# Tuning a minibinder against a Clostridium SGNH/GDSL hydrolase

The starting design is a 92-residue minibinder that lays one β-strand alongside a strand of its target, an SGNH/GDSL hydrolase family protein from an unclassified Clostridium. All structures and binding effects described here are computed, not measured.

Target sequence: MTVENKGCGGAFSYQINKYLDTLISSDDNLVFVLMGLNDRKRKNGMGELKANCECVVDQLIRKGKMVVLLTPTPSVHSNEYYPNRIYHTDEVVGILRDIADSKNFLLVDNYKYITEHLAKNQLVIDDVIYGEGCINDGLHPSDYVQKLIFQNLIETLQI

Starting binder sequence: VVEAEFSRFKGIGIARIRIGGFTIVLIADPGVDVESLARRASRIFSAVMDNLSEEEREKLERGDERFLEQYRELFRRILRELLEEDSVLLVI

Predicted complex (target, then binder):
């Protein structure tokens, strides 16, 4: 079993679905789920993302968990157009939004929140995604972006 | 007491934030830094716990699964104040 990239047969949304019973214990109460970025590499990646994410959230509900979906942060151009990307982050976002709407889940829409924040401040993701405490690969968030993610989480949950 | 744990299983990132008897889980693909998110969340929830009465804290420590619904207004006010303080610091 591979947990990362498994040719055209392996997807990260597929892996979360496959291993969900191992990932979640009876003591878990509230589950935040973000998946789909790696599915951009797969031929039917958005169809697979939709099916696997729906299956995961349905299983979590049956296990008595509270479920919240998240959308990913925007990424820099070089990450979005890396040669093995068939789909882009906005397509992942669209799938996750549709699932949250159809199942009436709360959605922490980081893509919207961060994109709007950056535009309001005349910044682009390249200006803020890099920094201390991250891998600096143009996708993983810096402390600045992580604060925005958390602010959005608090506002969305109204806590 | 607020505790955060993180691990990876088959490349899947998992972070658990335990708030008394209530456990929040973040599951993300390998491209998300769940550890950093969990640390920030843990700090904020610790501040919320510090502002609760002993009775309120005891209710949360029993693992009330309606945690968000029971304490929403109190948590909202406290967390907004803390987030505004953090925002001011970033402007500096």
């Amino acid at each position: 079993m591979t947990v990362e990239n498994k040719g055209c047969g392996g997807a990260f949304s597929y892996q979360i679905n496959k291993y969900l019973d191992t990932l979640i214990s009876s003591d878990d109460n509230l589950v935040f789920v973000l998946m789909g970025l790696n599915d951009r590499k797969r031929k039917n990646g958005m169809g697979e993302l939709k099916a696997n994410c729906e299956c995961v959230v349905d299983q979590l509900i049956r296990k008595g968990k509270m479920v919240v979906l998240l959308t990913p942060t925007p990424s820099v151009h070089s990450n979005e157009y890396y040669p093995n990307r068939i789909y882009h982050t906005d397509e992942v976002v669209g799938i996750l939004r549709d699932i949250a709407d159809s199942k009436n889940f709360l959605l922490v829409d980081n893509y919207k929140y961060i994109t709007e924040h950056l535009a309001k401040n005349q910044l682009v993701i390249d200006d803020v995604i890099y920094g201390e405490g991250c891998i600096n690969d143009g996708l993983h968030p810096s402390d600045y972006v992580q604060k925005l993610i958390f602010q959005n989480l608090i506002e969305t949950l109204q806590i | 007491v607020v505790e955060a744990e993180f691990s990876r299983f088959k490349g899947i990132g998992i972070a658990r934030i335990r708030i008394g008897g209530f456990t929040i889980v973040l599951i993300a693909d390998p491209g998300v830094d769940v550890e950093s998110l969990a640390r920030r969340a843990s700090r904020i929830f610790s501040a919320v716990m510090d502002n609760l009465s002993e009775e309120e804290r005891e209710k949360l420590e029993r693992g009330d699964e309606r945690f968000l619904e029971q304490y929403r207004e109190l948590f909202r006010r406290i967390l907004r104040e803390l987030l505004e303080e953090d925002s001011v610091l970033l402007v500096i």

In the binder's third strand and the following loop, Thr23, Val25, Ile27 and Asp29 make backbone hydrogen bonds with the target between Asn29 and Leu34. The binder's first two strands rest against target Ile16, Tyr19 and Leu23, while its first and third helices meet the target from Lys147 to Ile159. Each design alters the parent sequence, the best one found up to that point.

## Lys10Arg/Leu26Ala

Binder Lys10, in a loop, leans on target Tyr19, and binder Leu26, in the third strand, meets target Phe32. What happens when they become arginine and alanine?

The pair is expected to reduce affinity, and no reliable bound structure emerges. Alanine may leave the target's phenylalanine poorly covered, though either substitution could be responsible.

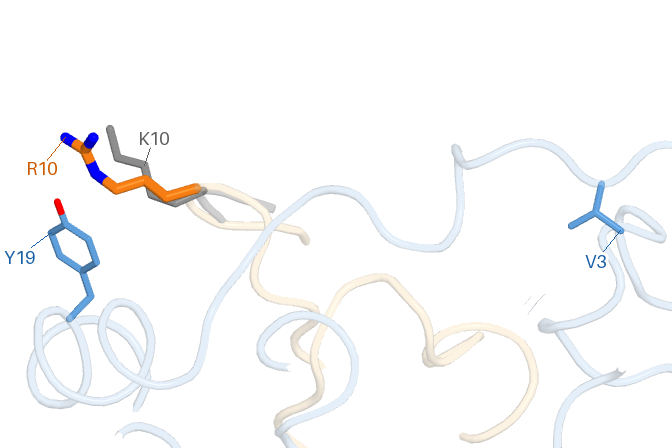
Lys10Arg near target Val3 and Tyr19, with the old side chain in gray, the new one in orange and target residues in blue. Each close-up shows one of several predicted models, with close polar atoms joined by dashes; a bond that most other predictions lack is treated as absent in the text.

## Ile12Val/Ile24Asn

How does the binder fare with valine for Ile12, which touches target Ile16 and Leu23, and asparagine for its Ile24, which touches target Leu30 and Phe32?

It is predicted to bind worse, and its placement becomes uncertain. Both strand positions lose nonpolar surface, and burying asparagine's amide among hydrocarbons is probably costly.

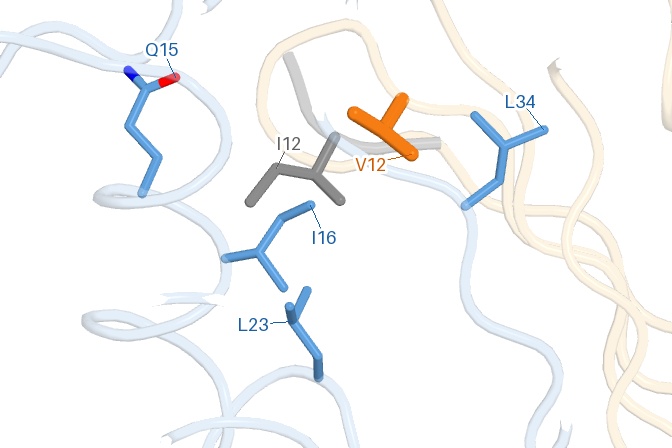
Ile12Val, overlaid on the parent's pose, with target Gln15, Ile16, Leu23 and Leu34.

## Phe22His/Glu65Leu

Binder Phe22, in the third strand, rests on target Asn29 and Leu30, while Glu65 in the binder's third helix only grazes target Met66. Do histidine and leucine suit these places?

Together they are predicted to be deleterious. There is no dependable complex to inspect, but the more polar histidine may be a poorer partner for target Leu30.

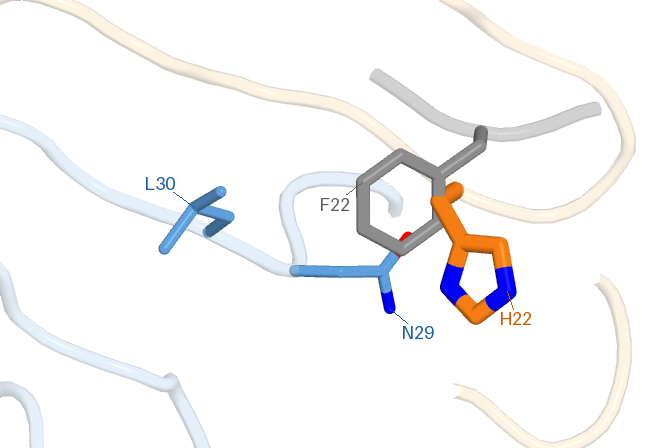
Phe22His beside target Asn29 and Leu30.

## Phe9Tyr/Phe22Asn/Ile24Val/Arg40Val

Binder Phe9 covers target Tyr19, Thr22 and Leu23, binder Phe22 and Ile24 share target Leu30, and binder Arg40 lies against target Lys147 and Phe150. What follows from adding a hydroxyl to the first and shrinking the others?

Affinity is expected to fall, and the binder cannot be placed with confidence. Thinner packing in several places is a plausible cause.

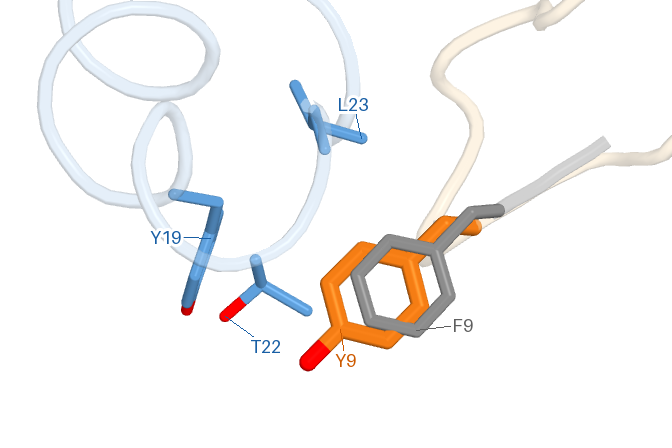
Phe9Tyr with target Tyr19, Thr22 and Leu23.

## Ile24Phe/Val25Ile/Ile27Trp/Leu68Phe

Binder Ile24, Val25 and Ile27 line the strand pairing, touching target residues that include Phe32, Asp28 and Val31, respectively. Binder Leu68 brushes target Leu30 and Met66. Does enlarging all four help?

This design is predicted to bind worse and has no clear docking position. The added bulk may keep the backbones too far apart to pair.

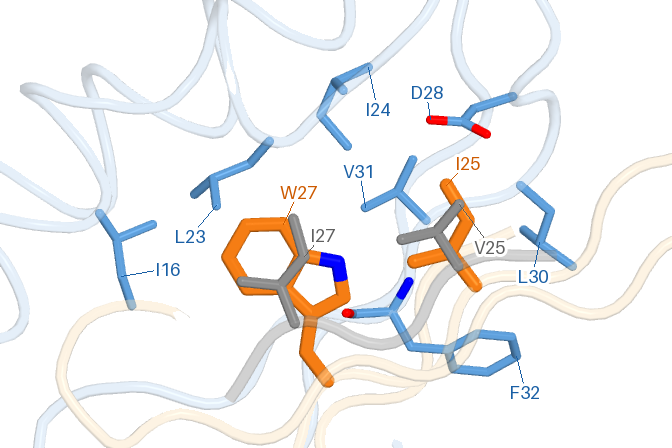
Ile27Trp and Val25Ile, overlaid on the parent's pose, with target residues including Leu23, Ile24, Asp28 and Val31.

## Arg16Phe/Phe22Gln

From the second strand, binder Arg16 forms a salt bridge with target Asp28 and a hydrogen bond to the backbone of target Leu23. What if it becomes phenylalanine while binder Phe22, over target Leu30, becomes glutamine?

The substitutions are expected to reduce affinity, and the bound arrangement is unresolved. Phenylalanine can make neither of arginine's polar interactions, which may explain part of the loss.

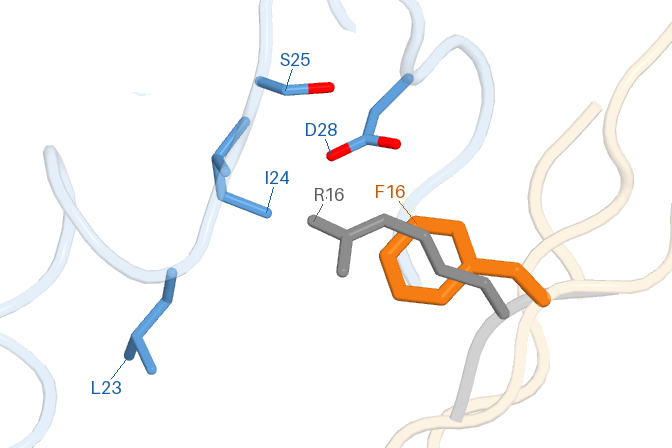
Arg16Phe, overlaid on the parent's pose, with target Leu23, Ile24, Ser25 and Asp28.

## Arg16Asp/Ala41Val/Arg72Phe/Phe75Met

Here binder Arg16, the partner of target Asp28, becomes aspartate. In the binder's helices, Ala41, Arg72 and Phe75, which touch target Phe150, Gln158 and Ile159 respectively, become valine, phenylalanine and methionine. What is the net effect?

It is predicted to be deleterious, with no trustworthy pose, so the starting design remains the parent sequence. Repulsion between the two aspartates is one possible cause.

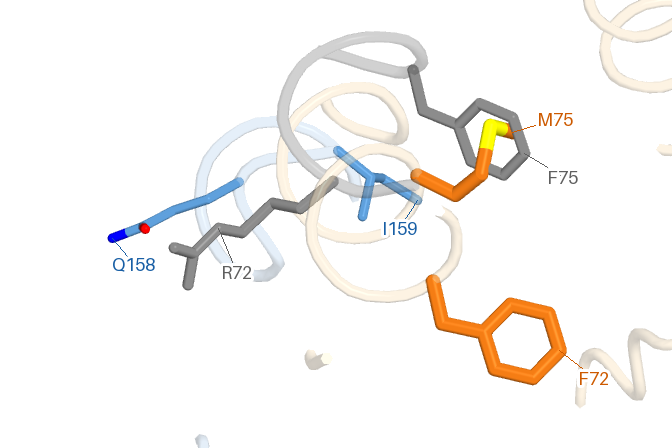
Arg72Phe and Phe75Met, overlaid on the parent's pose, with target Gln158 and Ile159.

## Pro30Gly/Val32Glu

In the loop after the binder's third strand, Pro30 hydrogen-bonds through its backbone to target His140, and Val32 touches target Leu34. How do glycine and glutamate fare here?

They are expected to enhance affinity greatly, and both enter the parent sequence. The two positions keep their contacts, while binder Asp29 gains backbone hydrogen bonds with target Ala11 and Asn38 and packs against target Met35. Farther away, binder Leu79 leaves target Ile159. A more flexible loop may let Asp29 settle closer, although neither substitution is tested alone.

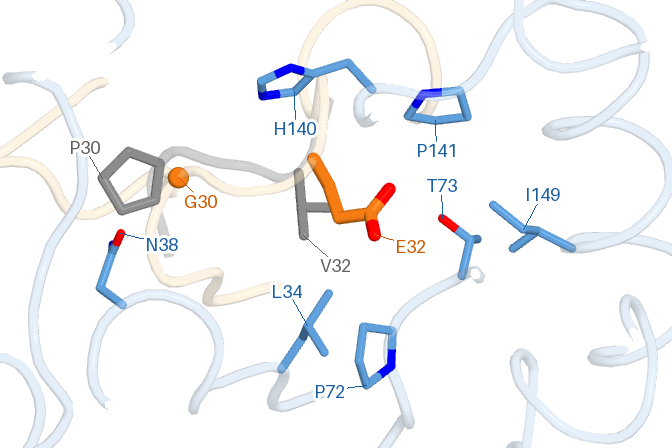
Val32Glu and Pro30Gly with target residues including Leu34, Asn38 and His140.

## Phe9Val/Ala28Ile/Leu83Glu/Asp86Trp

Binder Phe9 spans target Tyr19, Thr22 and Leu23, and binder Ala28 skims target Leu34. Binder Leu83 and Asp86 both touch target Lys147, with Asp86 near the like-charged target Asp143. What comes of replacing all four?

The design is predicted to bind far worse. Val9 reaches only target Leu23, Ile28 adds no contact, and Glu83 has no lasting partner. These shortfalls seem to outweigh Trp86's new contact with target Ile154.

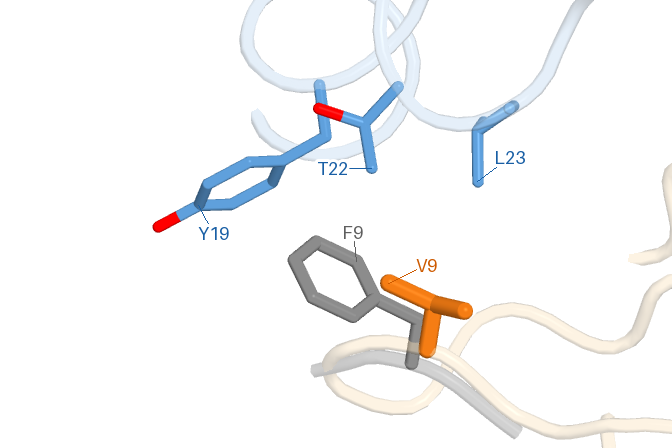
Phe9Val with target Tyr19, Thr22 and Leu23.

## Thr23Arg/Val25Leu

Binder Thr23 and Val25 pair with the target's backbone, and both touch target Asp28. Are the longer arginine and leucine an improvement?

They are predicted to be deleterious. Yet the pairing survives, Arg23 forms a salt bridge with target Asp27, and Leu25 reaches target Ile24 and Val31. Binder Ile27 does lose target Ile24, but the contacts do not clearly explain the result.

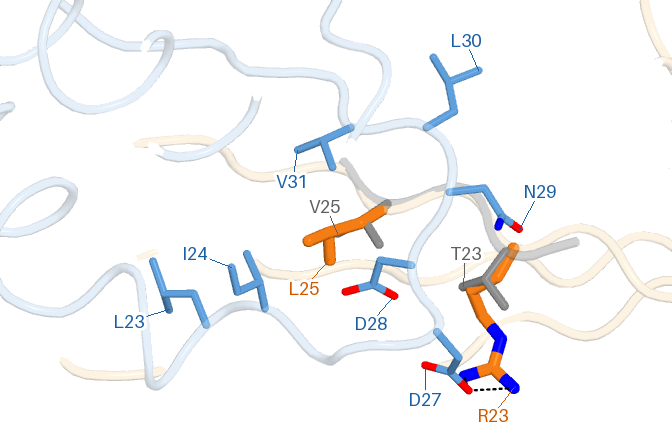
Val25Leu and Thr23Arg with target residues including Ile24, Asp27, Asp28 and Val31.

## Glu65Lys/Arg76Glu

In the third helix, binder Glu65 hardly reaches target Met66, whereas binder Arg76 lies on target Ile154 and Gln158 and hydrogen-bonds to the latter's backbone. What does reversing both charges do?

The reversal is expected to reduce affinity. Lys65 merely brushes target Asn29, and Glu76 keeps only the packing against target Gln158. The lost hydrogen bond and shorter reach may matter in this pose.

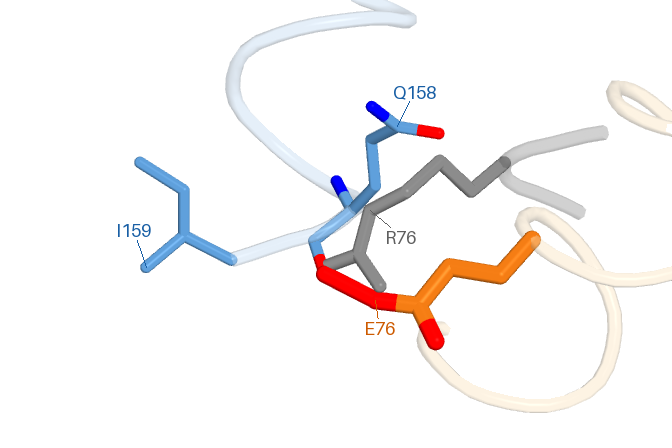
Arg76Glu near target Gln158 and Ile159, with the parent binder overlaid on the new pose.

## Arg16Asn/Val25Leu

Binder Arg16 and Val25 both meet target Asp28, one by a salt bridge and the other by packing. Can asparagine and leucine take their places?

This design is predicted to bind much worse. Leu25 again reaches target Ile24 and Val31, but Asn16 loses both the salt bridge and the hydrogen bond to target Leu23. Since Val25Leu accompanies a smaller decline when paired with Thr23Arg, removing Arg16 is the likelier cause.

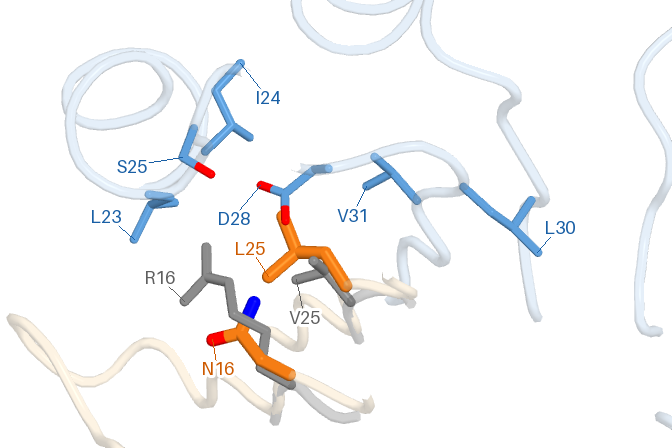
Val25Leu and Arg16Asn with target residues including Leu23, Ile24, Asp28 and Val31.

## Val25Leu/Leu26Val/Arg40Asp/Arg76Gln

Binder Val25 and Leu26 touch target Asp28 and Phe32, respectively. Binder Arg40 forms a salt bridge with target Asp143 and rests on target Phe150, and binder Arg76 holds target Gln158. What if the strand residues trade identities and the arginines become aspartate and glutamine?

The combination is predicted to be beneficial and becomes the parent sequence. Leu25 adds target Ile24 and Val31, both of which binder Ile27 gives up. Val26 and Asp40 keep the aromatic contacts, but the salt bridge goes, and Gln76 only grazes target Ile159.

The binder also shifts, bringing its Glu32, Leu37 and Ala41 against target Leu139, Leu70 and Phe32. Because Leu25 also appears in poorer designs, this reseating may matter more than any one side chain.

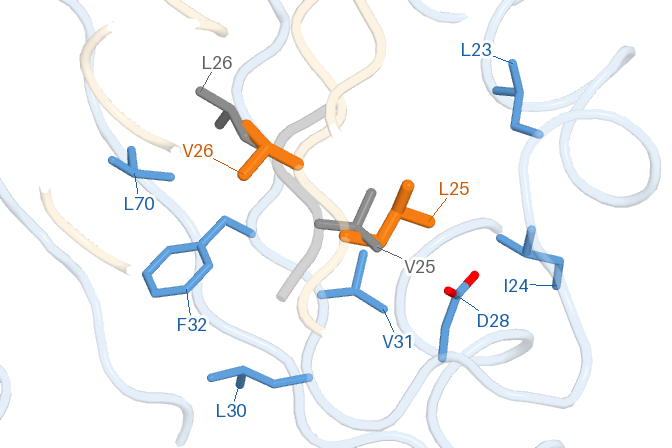
Val25Leu and Leu26Val with target residues including Ile24, Val31, Phe32 and Leu70.

## Phe9Ile/Thr23Arg/Asp29Asn/Leu83Gln

Binder Phe9 covers target Tyr19, Thr22 and Leu23, and binder Asp29 hydrogen-bonds to the target backbone at Ala11, Leu34, Gly36 and Leu37. Binder Thr23 and Leu83 touch target Asp28 and Ile154. Where do substitutions at all four lead?

They are predicted to be neutral and are not kept. Ile9 retains only target Leu23, and Asn29 only target Ala11. Meanwhile Arg23 forms a salt bridge with target Asp27, and Gln83 hydrogen-bonds to target Glu155 and Gln158. Gains and losses appear to cancel.

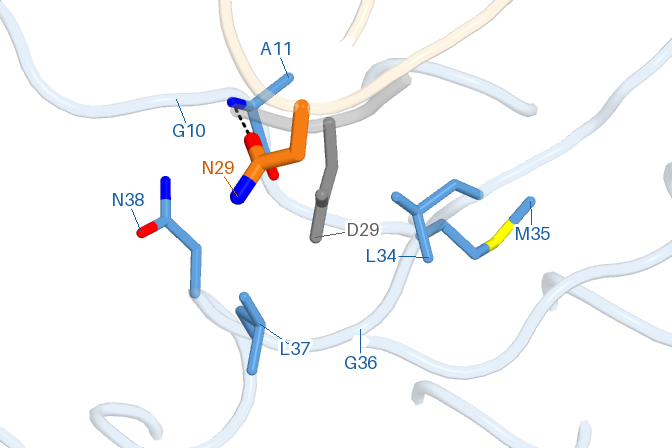
Asp29Asn with target residues including Ala11, Leu34, Gly36 and Leu37.

## Arg72Phe/Leu83Lys

In the parent's third helix, Arg72 has no stable target contact, and Leu83 touches target Ile154. What do phenylalanine and lysine do here?

They are expected to enhance affinity substantially, and both are kept. Phe72 nestles among target Leu30, Met66, Leu106 and Leu157, while Lys83 forms a salt bridge with target Glu155. Binder Gln76 and Arg80 gain hydrogen bonds to the target's backbone.

Hydrophobic burial and charge pairing probably secure the helix together. Arg72Phe also appears in an earlier, poorer design, so its value may depend on the pose and the accompanying substitutions.

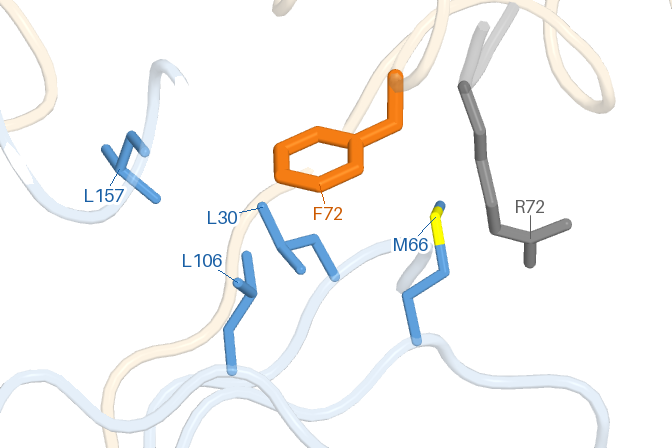
Arg72Phe with target Leu30, Met66, Leu106 and Leu157, the parent binder overlaid on the new pose.

## The resulting binder

The best design overall combines Pro30Gly/Val32Glu, Val25Leu/Leu26Val/Arg40Asp/Arg76Gln and Arg72Phe/Leu83Lys. It is predicted to bind far better than the start, with a confidently modelled interface.

Final binder sequence: VVEAEFSRFKGIGIARIRIGGFTILVIADGGEDVESLARDASRIFSAVMDNLSEEEREKLERGDERFLEQYFELFQRILRELKEEDSVLLVI

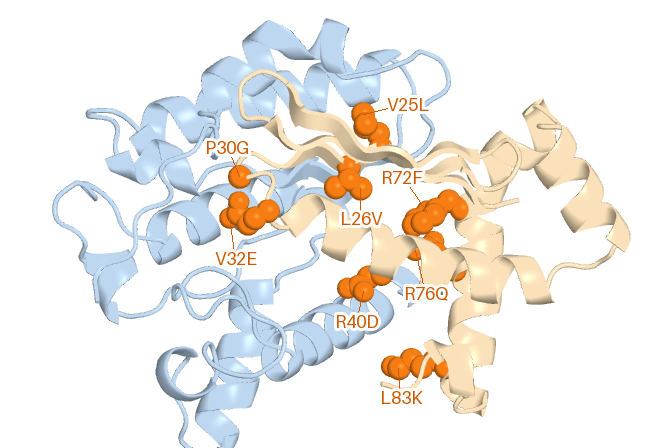
The final complex, with the target in pale blue, the binder in pale orange and side chains that differ from the start as orange spheres.

## What this target wants from a binder

The predictions favor a strand paired with the target from Asn29 to Leu34, carrying phenylalanine at binder position 22 and medium-sized aliphatic side chains at 24 through 27. After it, they favor a flexible loop in which binder Asp29 reaches the target's backbone. In the other strands, binder Phe9 covers target Tyr19 and Leu23, and binder Arg16 pairs with target Asp28.

In the binder's helices, Leu37 and Ile44 supply nonpolar packing around target Leu153. The favored combination adds an aromatic ring at binder position 72, facing target Met66 and Leu157, and a positive charge at 83, facing target Glu155.

Designs that remove binder Arg16, put polar residues at 22 or 24, or crowd the paired strand with large rings are all predicted to bind worse. Since every substitution comes with others, these preferences for single positions remain inferences.